# Variants of a nanobody against an M23-family peptidase from Demequina

The target is a peptidase family M23 protein from Demequina, and the sequence shown may be only one domain of it. The binder is a nanobody; in both chains, residues are numbered sequentially along the sequence shown.

Target sequence: MGSRAAIATLVMAWTLLGGLTAEGSPGAMIAPLEPMRAVRLFAAPAQPWAAGHRGIDLRAAVGDPVRAPAGGVVMFAGPVVDRVVVTVDHGDGTVSSFEPVADPPAVGTAVSRGDPVGTVASVAGHCAPQVCLHWGVRVDGRYADPLDLLEGFGPVVLLPAP

Starting nanobody, the first parent: QVQLVETGGGLVQTGGSLRLSCKASGRGFEEYAFGWFRQAPGKERDFVAKIFRSGGFTTYADSVKGRFTISRDNASNMVYLLMNNLKPEDTAVYYCAAQLRGSIYFRLPETYDYWGQGTQVTVSS

Backbone model:
């Protein structure tokens, strides 16, 4: 009983996803780095003010292209303390953030899933001395585990801590 | 693949409470996110609540926020919807749904892979 709107949505999402062979749900996210190698997973804090990890950290090399996990609009791109952060508003209350980023797009830039939103910067991140990209996702203003929004391409490789 | 069976519906007065249960059978319960949807006569299925795969994150339709609570118990393969302060507008068939692949459009029924048969909730004045 898929509605006519659902059929149209699936066709549009399929064409935007570049004809992926897997039959996925519309609006599934892709990983912002390829290959995706997580070095630190999401850990919701026990309390809103408590320690936790509000995203995932991905193994990266400086200069790796950072790709939009879903379509949207760049809503922030600029320095926060000592590193550049890029934020993409995907709509329906879902927002991605990425740090550290070099060569970010201008605020207001419309992006499609897979479009570049900068490159991994050389500024030391919280994975130093290794290079990583932090990817955070907010749903309705609260941090969610980004793995819950990815296409189901199988398990994330968790690399050991240095 | 998972099969879903809802229970706990019934007739309740305005201001009352019900707890809906959804038993999931099959493999891989922990790999699914779950949602509750509802359908009033002559209307489309509307999003009520979602609990993400991680189990710590939940989100709700504005019309039920603060009154309804979704939860899951991985040990018993159960999903719950606790409905408090029920209103006549909450009258509908309530469906449990499972989502294997993530989607930013999780409020749309088309993004869910498996559905229960539904359970009727009727809220009288």
């Amino acid at each position: 009983m898929g509605s006519r709107a659902a059929i149209a949505t699936l066709v549009m999402a399929w064409t935007l996803l570049g004809g992926l062979t897997a039959e996925g749900s519309p609006g599934a996210m892709i990983a912002p780095l390829e290959p995706m190698r997580a070095v630190r997973l999401f850990a919701a804090p026990a309390q809103p003010w408590a320690a936790g990890h509000r995203g995932i950290d991905l193994r990266a090399a400086v200069g790796d292209p950072v790709r939009a996990p879903a379509g949207g609009v760049v809503m922030f791109a600029g320095p926060v303390v000592d590193r550049v952060v890029v934020t993409v508003d995907h709509g329906d209350g879902t927002v991605s953030s990425f740090e550290p980023v070099a060569d970010p797009p201008a605020v207001g830039t419309a992006v499609s899933r897979g479009d570049p939103v900068g490159t991994v910067a050389s500024v030391a991140g919280h994975c130093a001395p290794q290079v990583c990209l932090h990817w955070g996702v907010r749903v309705d203003g609260r941090y969610a585990d980004p793995l819950d929004l990815l296409e189901g391409f199988g398990p994330v490789v968790l690399l050991p801590a240095p | 693949q998972v099969q879903l069976v809802e229970t706990g519906g019934g007739l309740v007065q305005t201001g009352g409470s019900l707890r809906l249960s959804c038993k999931a059978s099959g493999r891989g319960f922990e790999e699914y996110a779950f949602g509750w949807f509802r359908q009033a006569p002559g209307k489309e299925r509307d999003f009520v609540a979602k609990i993400f795969r991680s189990g710590g994150f939940t989100t709700y339709a504005d019309s039920v926020k603060g009154r309804f609570t979704i939860s899951r118990d991985n040990a018993s393969n159960m999903v719950y919807l606790l409905m408090n302060n029920l209103k006549p507008e909450d009258t509908a068939v309530y469906y449990c749904a499972a989502q294997l692949r993530g989607s930013i459009y999780f409020r749309l029924p088309e993004t869910y892979d498996y559905w229960g048969q539904g359970t009727q909730v009727t809220v009288s004045s």

Everything below is computed, not measured: a structure prediction model supplies both the poses and the interface score behind each verdict, and no assay has tested any of them.

## I104H

I104H, in CDR3, is predicted to bind more weakly than the parent, which therefore stays as it was. In the parent, I104 shares a backbone-backbone hydrogen bond with the target's G27 and packs against G27, M29 and T94. H104 keeps the backbone bond, and its side chain adds hydrogen bonds to the backbones of the target's G27 and H90. It no longer packs on M29, however, and the binder's Y105 loses its packing on P26. The likely reason for the decline is that a polar imidazole suits this partly apolar pocket less well than isoleucine does, even with extra hydrogen bonds.

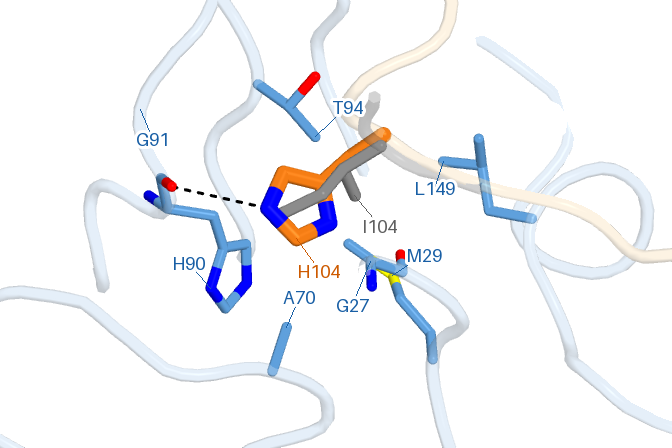
Close-up of I104H, with the old side chain in gray, the new one in orange and target residues including G27, M29, H90 and T94 in blue. The close-ups each come from a single predicted structure, whose polar contacts are dashed; the text counts only contacts that most of the models share.

## F57R

With F57R, in CDR2, predicted binding is greatly reduced, and the parent is kept. F57 lays its ring against the target's V139, R142, Y143 and A144. With arginine there, the model no longer places the nanobody with confidence, so there are no new contacts to read. The loss probably reflects the missing aromatic side chain, whose broad apolar surface a charged, flexible one does not replace.

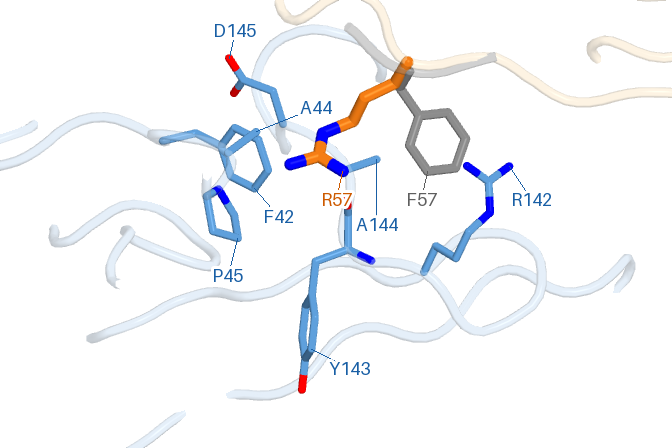
Close-up of F57R, laid onto the parent's pose, near the target's R142, Y143 and A144.

## G55W

G55W, in CDR2, is a better predicted binder and becomes the new parent. G55 has no steady contact with the target, whereas W55 packs against the target's F42, A43 and A44. The pose shifts as well, and Y105 gives up its packing on P26. The improvement plausibly comes from a large aromatic side chain covering an apolar patch that glycine leaves bare.

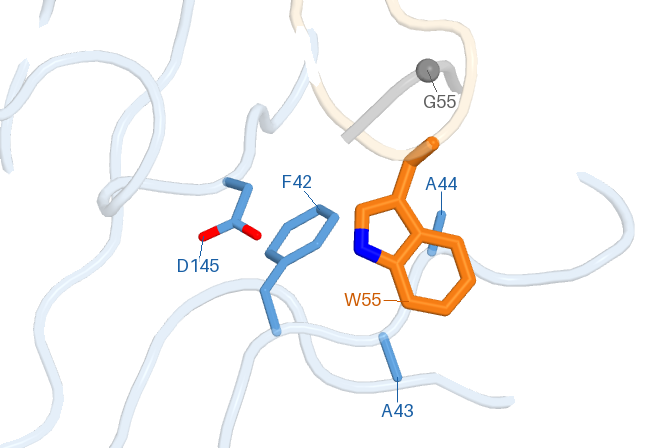
Close-up of G55W beside the target's F42, A43 and A44.

## S54Q

Predicted affinity is lower for S54Q, in CDR2, and the parent with W55 remains. S54 is small and bonds to the target's D148 twice over, through its own backbone and through its side chain. Q54 loses both hydrogen bonds and makes only loose contact with D145 and D148. Elsewhere G102 gains a backbone-backbone bond with L150 and Y105 regains packing on P26, while F52 loses its packing on V139. Glutamine is also polar, so size is the likelier problem: the longer side chain seems not to fit where serine sits close to D148.

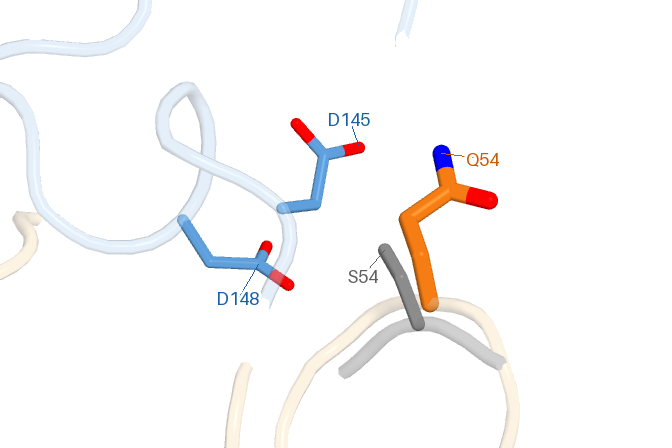
Close-up of S54Q beside the target's D145 and D148.

## F52V + S54M + S103P

This triple variant is predicted to bind far more weakly, and none of its mutations is carried forward. In the parent, F52 packs on the target's V139, D148 and L149, S54 makes its paired hydrogen bonds to D148, and S103, in CDR3, touches P26, G27, A28 and L149 only lightly. The variant has no reliably predicted pose, so its own contacts cannot be compared. Valine is smaller than phenylalanine, and methionine cannot replace serine's hydroxyl, so either change could plausibly hurt; the combined result does not divide the blame.

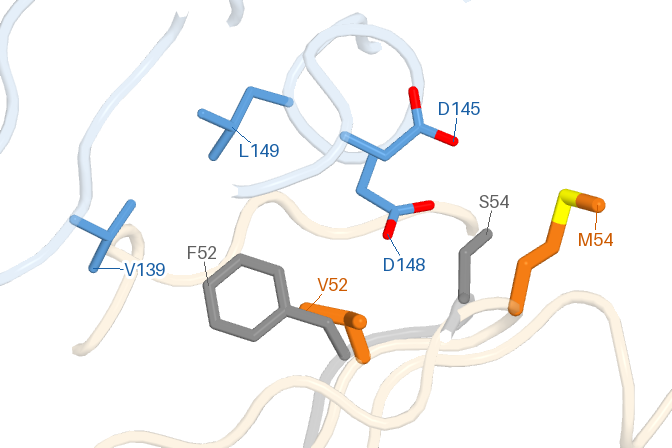
Close-up of S54M and F52V, laid onto the parent's pose, near the target's V139, D148 and L149.

## W55N + L100F + Y105D

Predicted binding is again greatly reduced in this combination, and the parent stands. N55 keeps only light contact with the target's F42 and A44, where W55 had packed on F42, A43 and A44. In CDR3, L100 has no steady contact, but F100 packs on F153. Y105 packs on G27; D105 instead makes a side-chain hydrogen bond to the backbone of G27 and sits close to D92, another acid. G102 gains its backbone-backbone bond with L150, and F52 loses V139. Repulsion between D105 and the target's D92 is a plausible contributor, but three changes at once leave its share unknown.

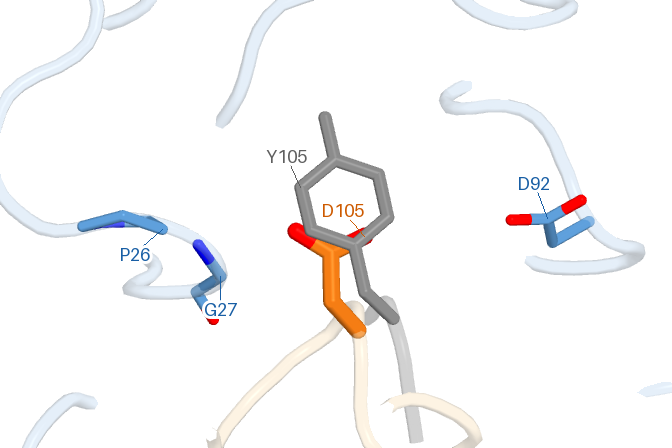
Close-up of Y105D beside the target's P26, G27 and D92.

## F57S + S103Q + R107L

This variant is a far poorer predicted binder, and the parent does not change. F57 packs on the target's V139, R142, Y143 and A144. S103 has only slight contacts, while R107, in CDR3, is busy: its side chain hydrogen-bonds to the backbone of D92, packs on D92 and forms a salt bridge with D140. No confident placement survives the three mutations. Serine removes the aromatic ring and leucine removes the positive charge, either of which could be costly, but their effects are not separated here.

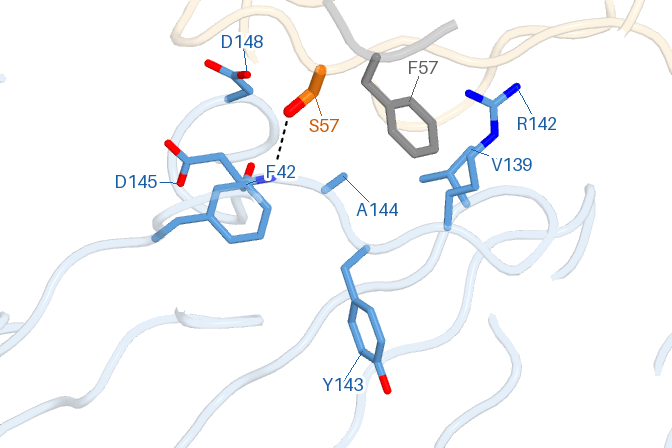
Close-up of F57S, laid onto the parent's pose, near the target's V139, R142, Y143 and A144.

## G102Y

G102Y, in CDR3, is predicted to bind far more weakly, and glycine is retained. G102 lies lightly against the target's G27, A28, D148, L149 and L150. Y102 packs on M29 and L149, and the whole pose shifts. I104 gains packing on H90 and Y105 on P26, while F57 loses Y143. These contacts do not account for so large a drop; perhaps the bulky ring forces the loop out of an arrangement that suits the rest of the interface.

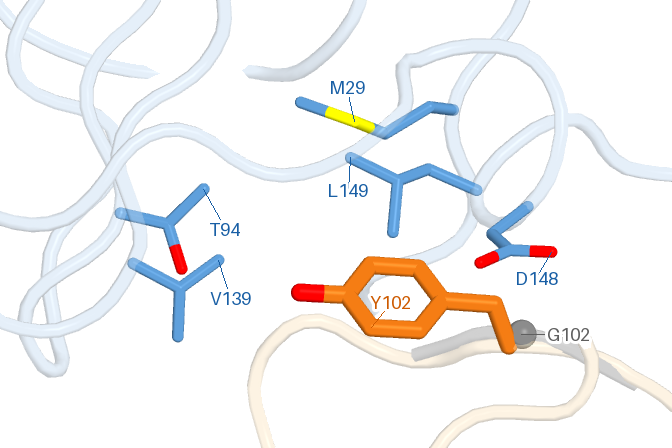
Close-up of G102Y in its new pose, with the old binder laid onto it, beside the target's M29, D148 and L149.

## S103D

For S103D, in CDR3, predicted binding is essentially unchanged, so the mutation is not carried forward. S103 only grazes the target's P26, G27, A28 and L149. D103 makes a hydrogen bond to S25 and packs on G27. Why these added contacts bring no predicted benefit is not evident from the pose.

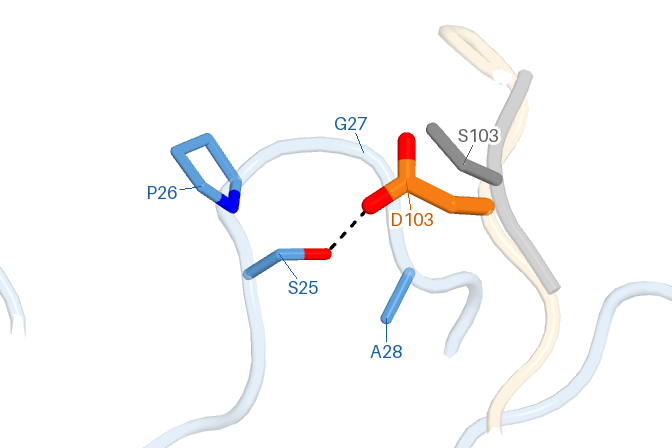
Close-up of S103D beside the target's S25, P26, G27 and A28.

## W55N

Alone, W55N is predicted to bind more weakly than the parent, and W55 stays. The asparagine still packs on the target's F42 but no longer on A43 or A44, while S54 gains a hydrogen bond to D145. The likely cause is the loss of apolar, aromatic surface. The drop is smaller than that of W55N + L100F + Y105D, which suggests that W55N was not the whole of that variant's trouble.

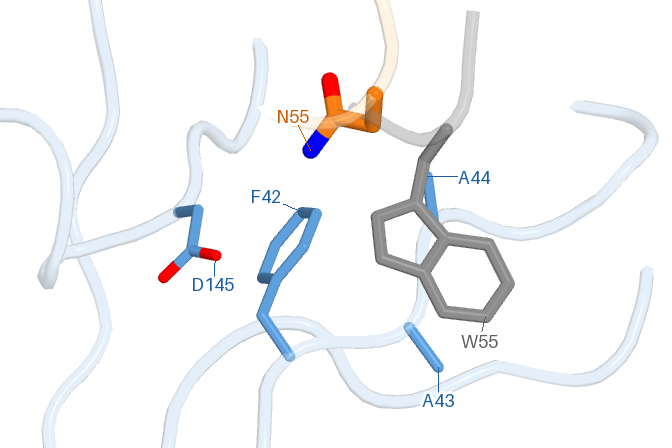
Close-up of W55N beside the target's F42, A43 and A44.

## S103N

S103N, in CDR3, has higher predicted affinity and becomes the new parent. In place of serine's light contacts, N103 makes a side-chain hydrogen bond to the backbone of the target's P26 and packs on G27. A neutral, polar amide appears to suit this exposed stretch of backbone.

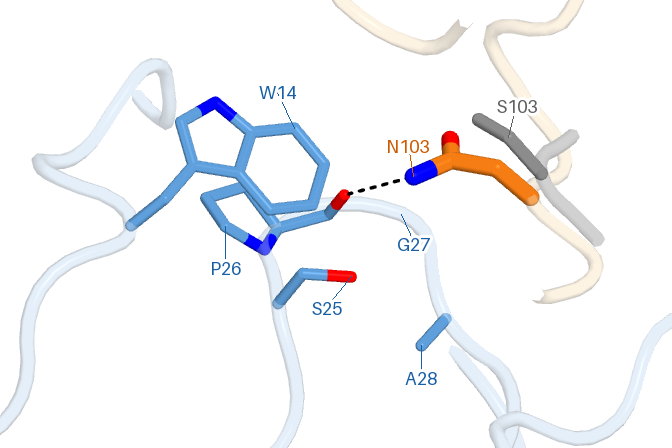
Close-up of S103N beside the target's S25, P26, G27 and A28.

## E31R

Swapping acid for base with E31R, in CDR1, leaves predicted binding about the same, and the parent keeps E31. Neither side chain has a steady contact with the target, which fits the flat result. The one recorded gain is a backbone-backbone hydrogen bond between G102 and L150.

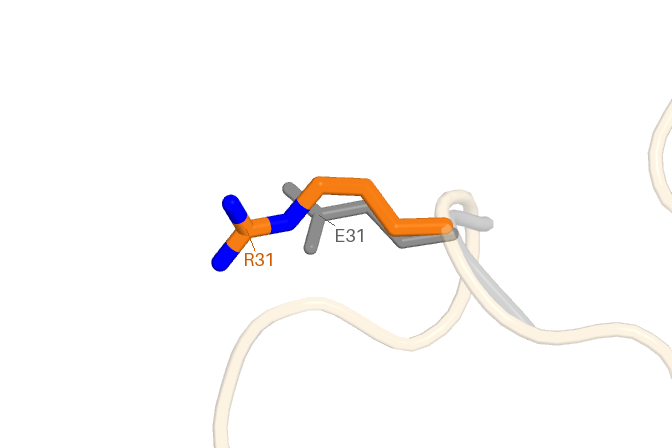
Close-up of E31R, with no target residue near enough to be drawn.

## F52V

By itself, F52V, in CDR2, is predicted to bind far more weakly, and F52 is kept. The phenylalanine packs on the target's V139, D148 and L149; with valine, the model finds no dependable pose. Both side chains are apolar, so the likely deficit is size and aromatic surface. This change alone is thus enough for a large predicted loss, as seen in F52V + S54M + S103P.

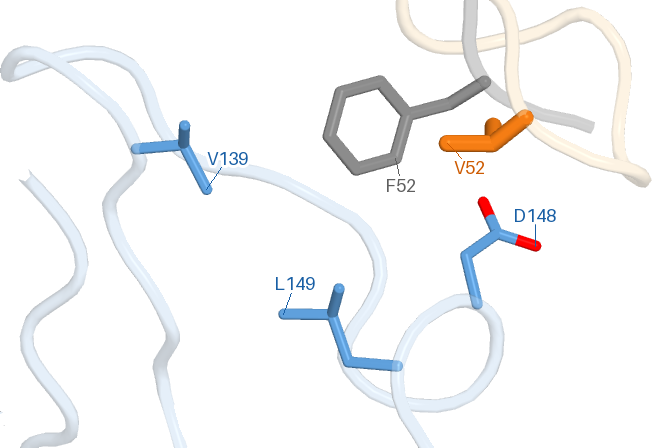
Close-up of F52V, laid onto the parent's pose, near the target's V139, D148 and L149.

## E31R + T59V + Y105K

Predicted binding is improved in this variant, and all three mutations enter the new parent. R31 still has no steady contact. T59, in CDR2, gives up its hydrogen bond to the target's D140, leaving V59 with light contacts to V139, D140 and R142. Y105 packs on I7, P26 and G27; K105 keeps P26 and G27 and adds a salt bridge with D92. G102 gains its backbone-backbone bond with L150 and I104 packs on H90, while F52 loses V139 and W55 loses D145. The new charge pairing with D92 is an attractive explanation, but T59V and Y105K are not tested apart, so neither can claim the gain.

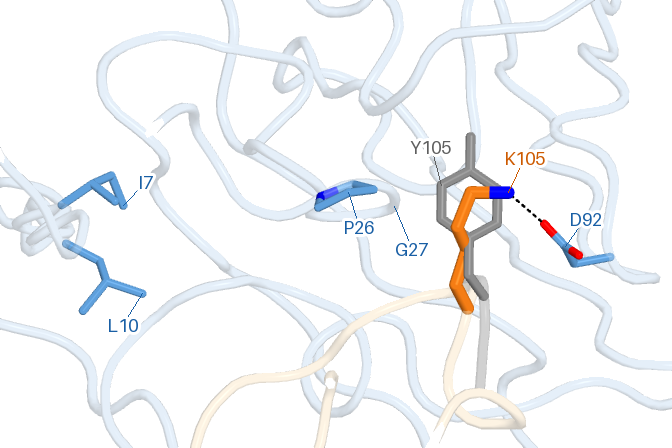
Close-up of Y105K beside the target's I7, P26, G27 and D92.

## R101G + N103M + R107H

This CDR3 variant is predicted to bind far more weakly, and the parent is unchanged. R101 packs on the target's E151, N103 bonds to the backbone of P26 and packs on G27, and R107 bonds to the backbone of D92 and pairs with D140. The variant has no trustworthy pose. Together the mutations remove an arginine near an acid, a polar amide and a second arginine's firm charge; which loss matters most cannot be told.

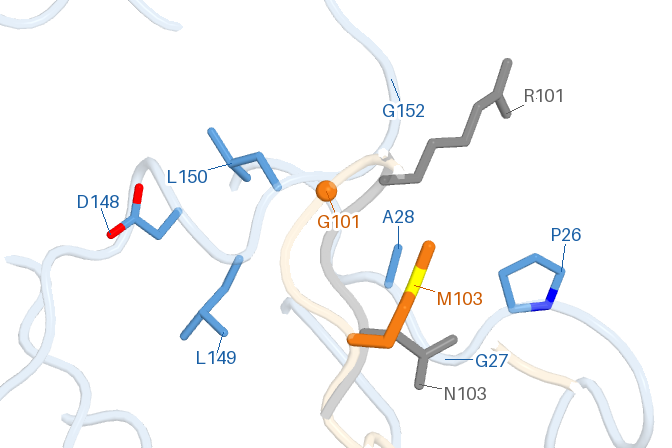
Close-up of N103M and R101G, laid onto the parent's pose, near the target's P26, G27, L150 and G152.

## R31W + G102R + N103L

Predicted affinity is lower for this variant, and its mutations are not adopted. Yet it gains many contacts. W31 packs on the target's P155. The R102 side chain hydrogen-bonds to the backbones of L147, L150, E151, F153 and G154 and packs along the same segment, while a backbone-backbone bond with G152 replaces the one with L150. L103 packs on P26 and A28 but loses asparagine's hydrogen bond to P26. L100 and R101 also gain contacts, with G154 and F153. Against this, R53, in CDR2, loses its salt bridge with D148 and its bond to the backbone of L147, packing on G154 instead. That lost charge pairing may outweigh the gains, though the three mutations cannot be judged singly.

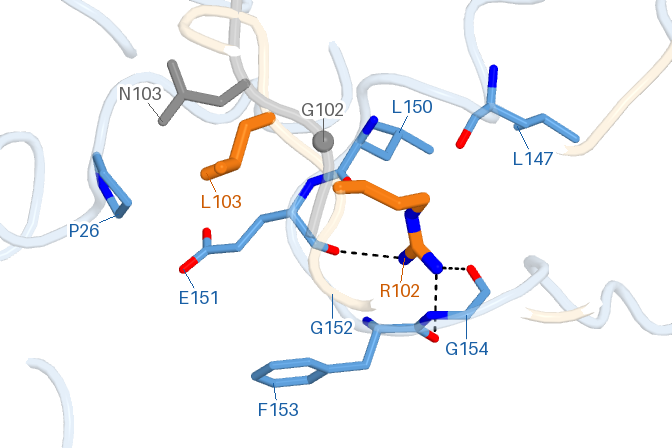
Close-up of G102R and N103L beside the target's P26, L150, G152 and G154.

## The final design

The best design overall is the parent carrying E31R, G55W, T59V, S103N and Y105K. It is predicted to bind far more tightly than the starting nanobody, with a confident interface.

Final nanobody: QVQLVETGGGLVQTGGSLRLSCKASGRGFERYAFGWFRQAPGKERDFVAKIFRSWGFTVYADSVKGRFTISRDNASNMVYLLMNNLKPEDTAVYYCAAQLRGNIKFRLPETYDYWGQGTQVTVSS

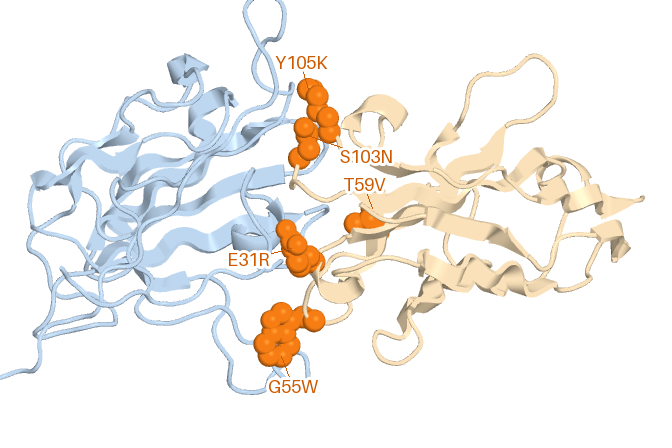
The whole final complex, with the target in pale blue, the binder in pale orange and the side chains that differ from the start as orange spheres.

## What this target wants from a binder

The predictions favor a CDR2 that offers aromatic side chains at three positions. F52 covers D148 and L149, F57 covers V139, R142 and A144, and W55 covers F42, A43 and A44. Shrinking F52 to valine or replacing F57 with arginine carries a large predicted penalty, and trading W55 for asparagine a plainer one. Between them, position 54 favors a small serine that bonds to D148; glutamine is worse there.

The target's acids favor positive partners. In the final design R53 pairs with D148, R107 with D140, and K105 with D92. The support is uneven: R53 was never mutated, R107 was replaced only alongside other residues, and K105 arrived with two other mutations. An acid at 105, near D92, looks unwise, though it too was tried only in company.

In CDR3, the predictions favor isoleucine over histidine at 104, beside G27, M29 and T94, and asparagine at 103, where aspartate matches serine but does not improve on it. Position 102 favors glycine: tyrosine is far worse, and arginine appears only in a weaker combination. Position 31 makes no steady contact as glutamate or arginine, and exchanging the two changes little. Across the interface, a greater number of contacts is no guarantee of a better prediction; the new ones should not displace the aromatic packing or the charge pairs already in place.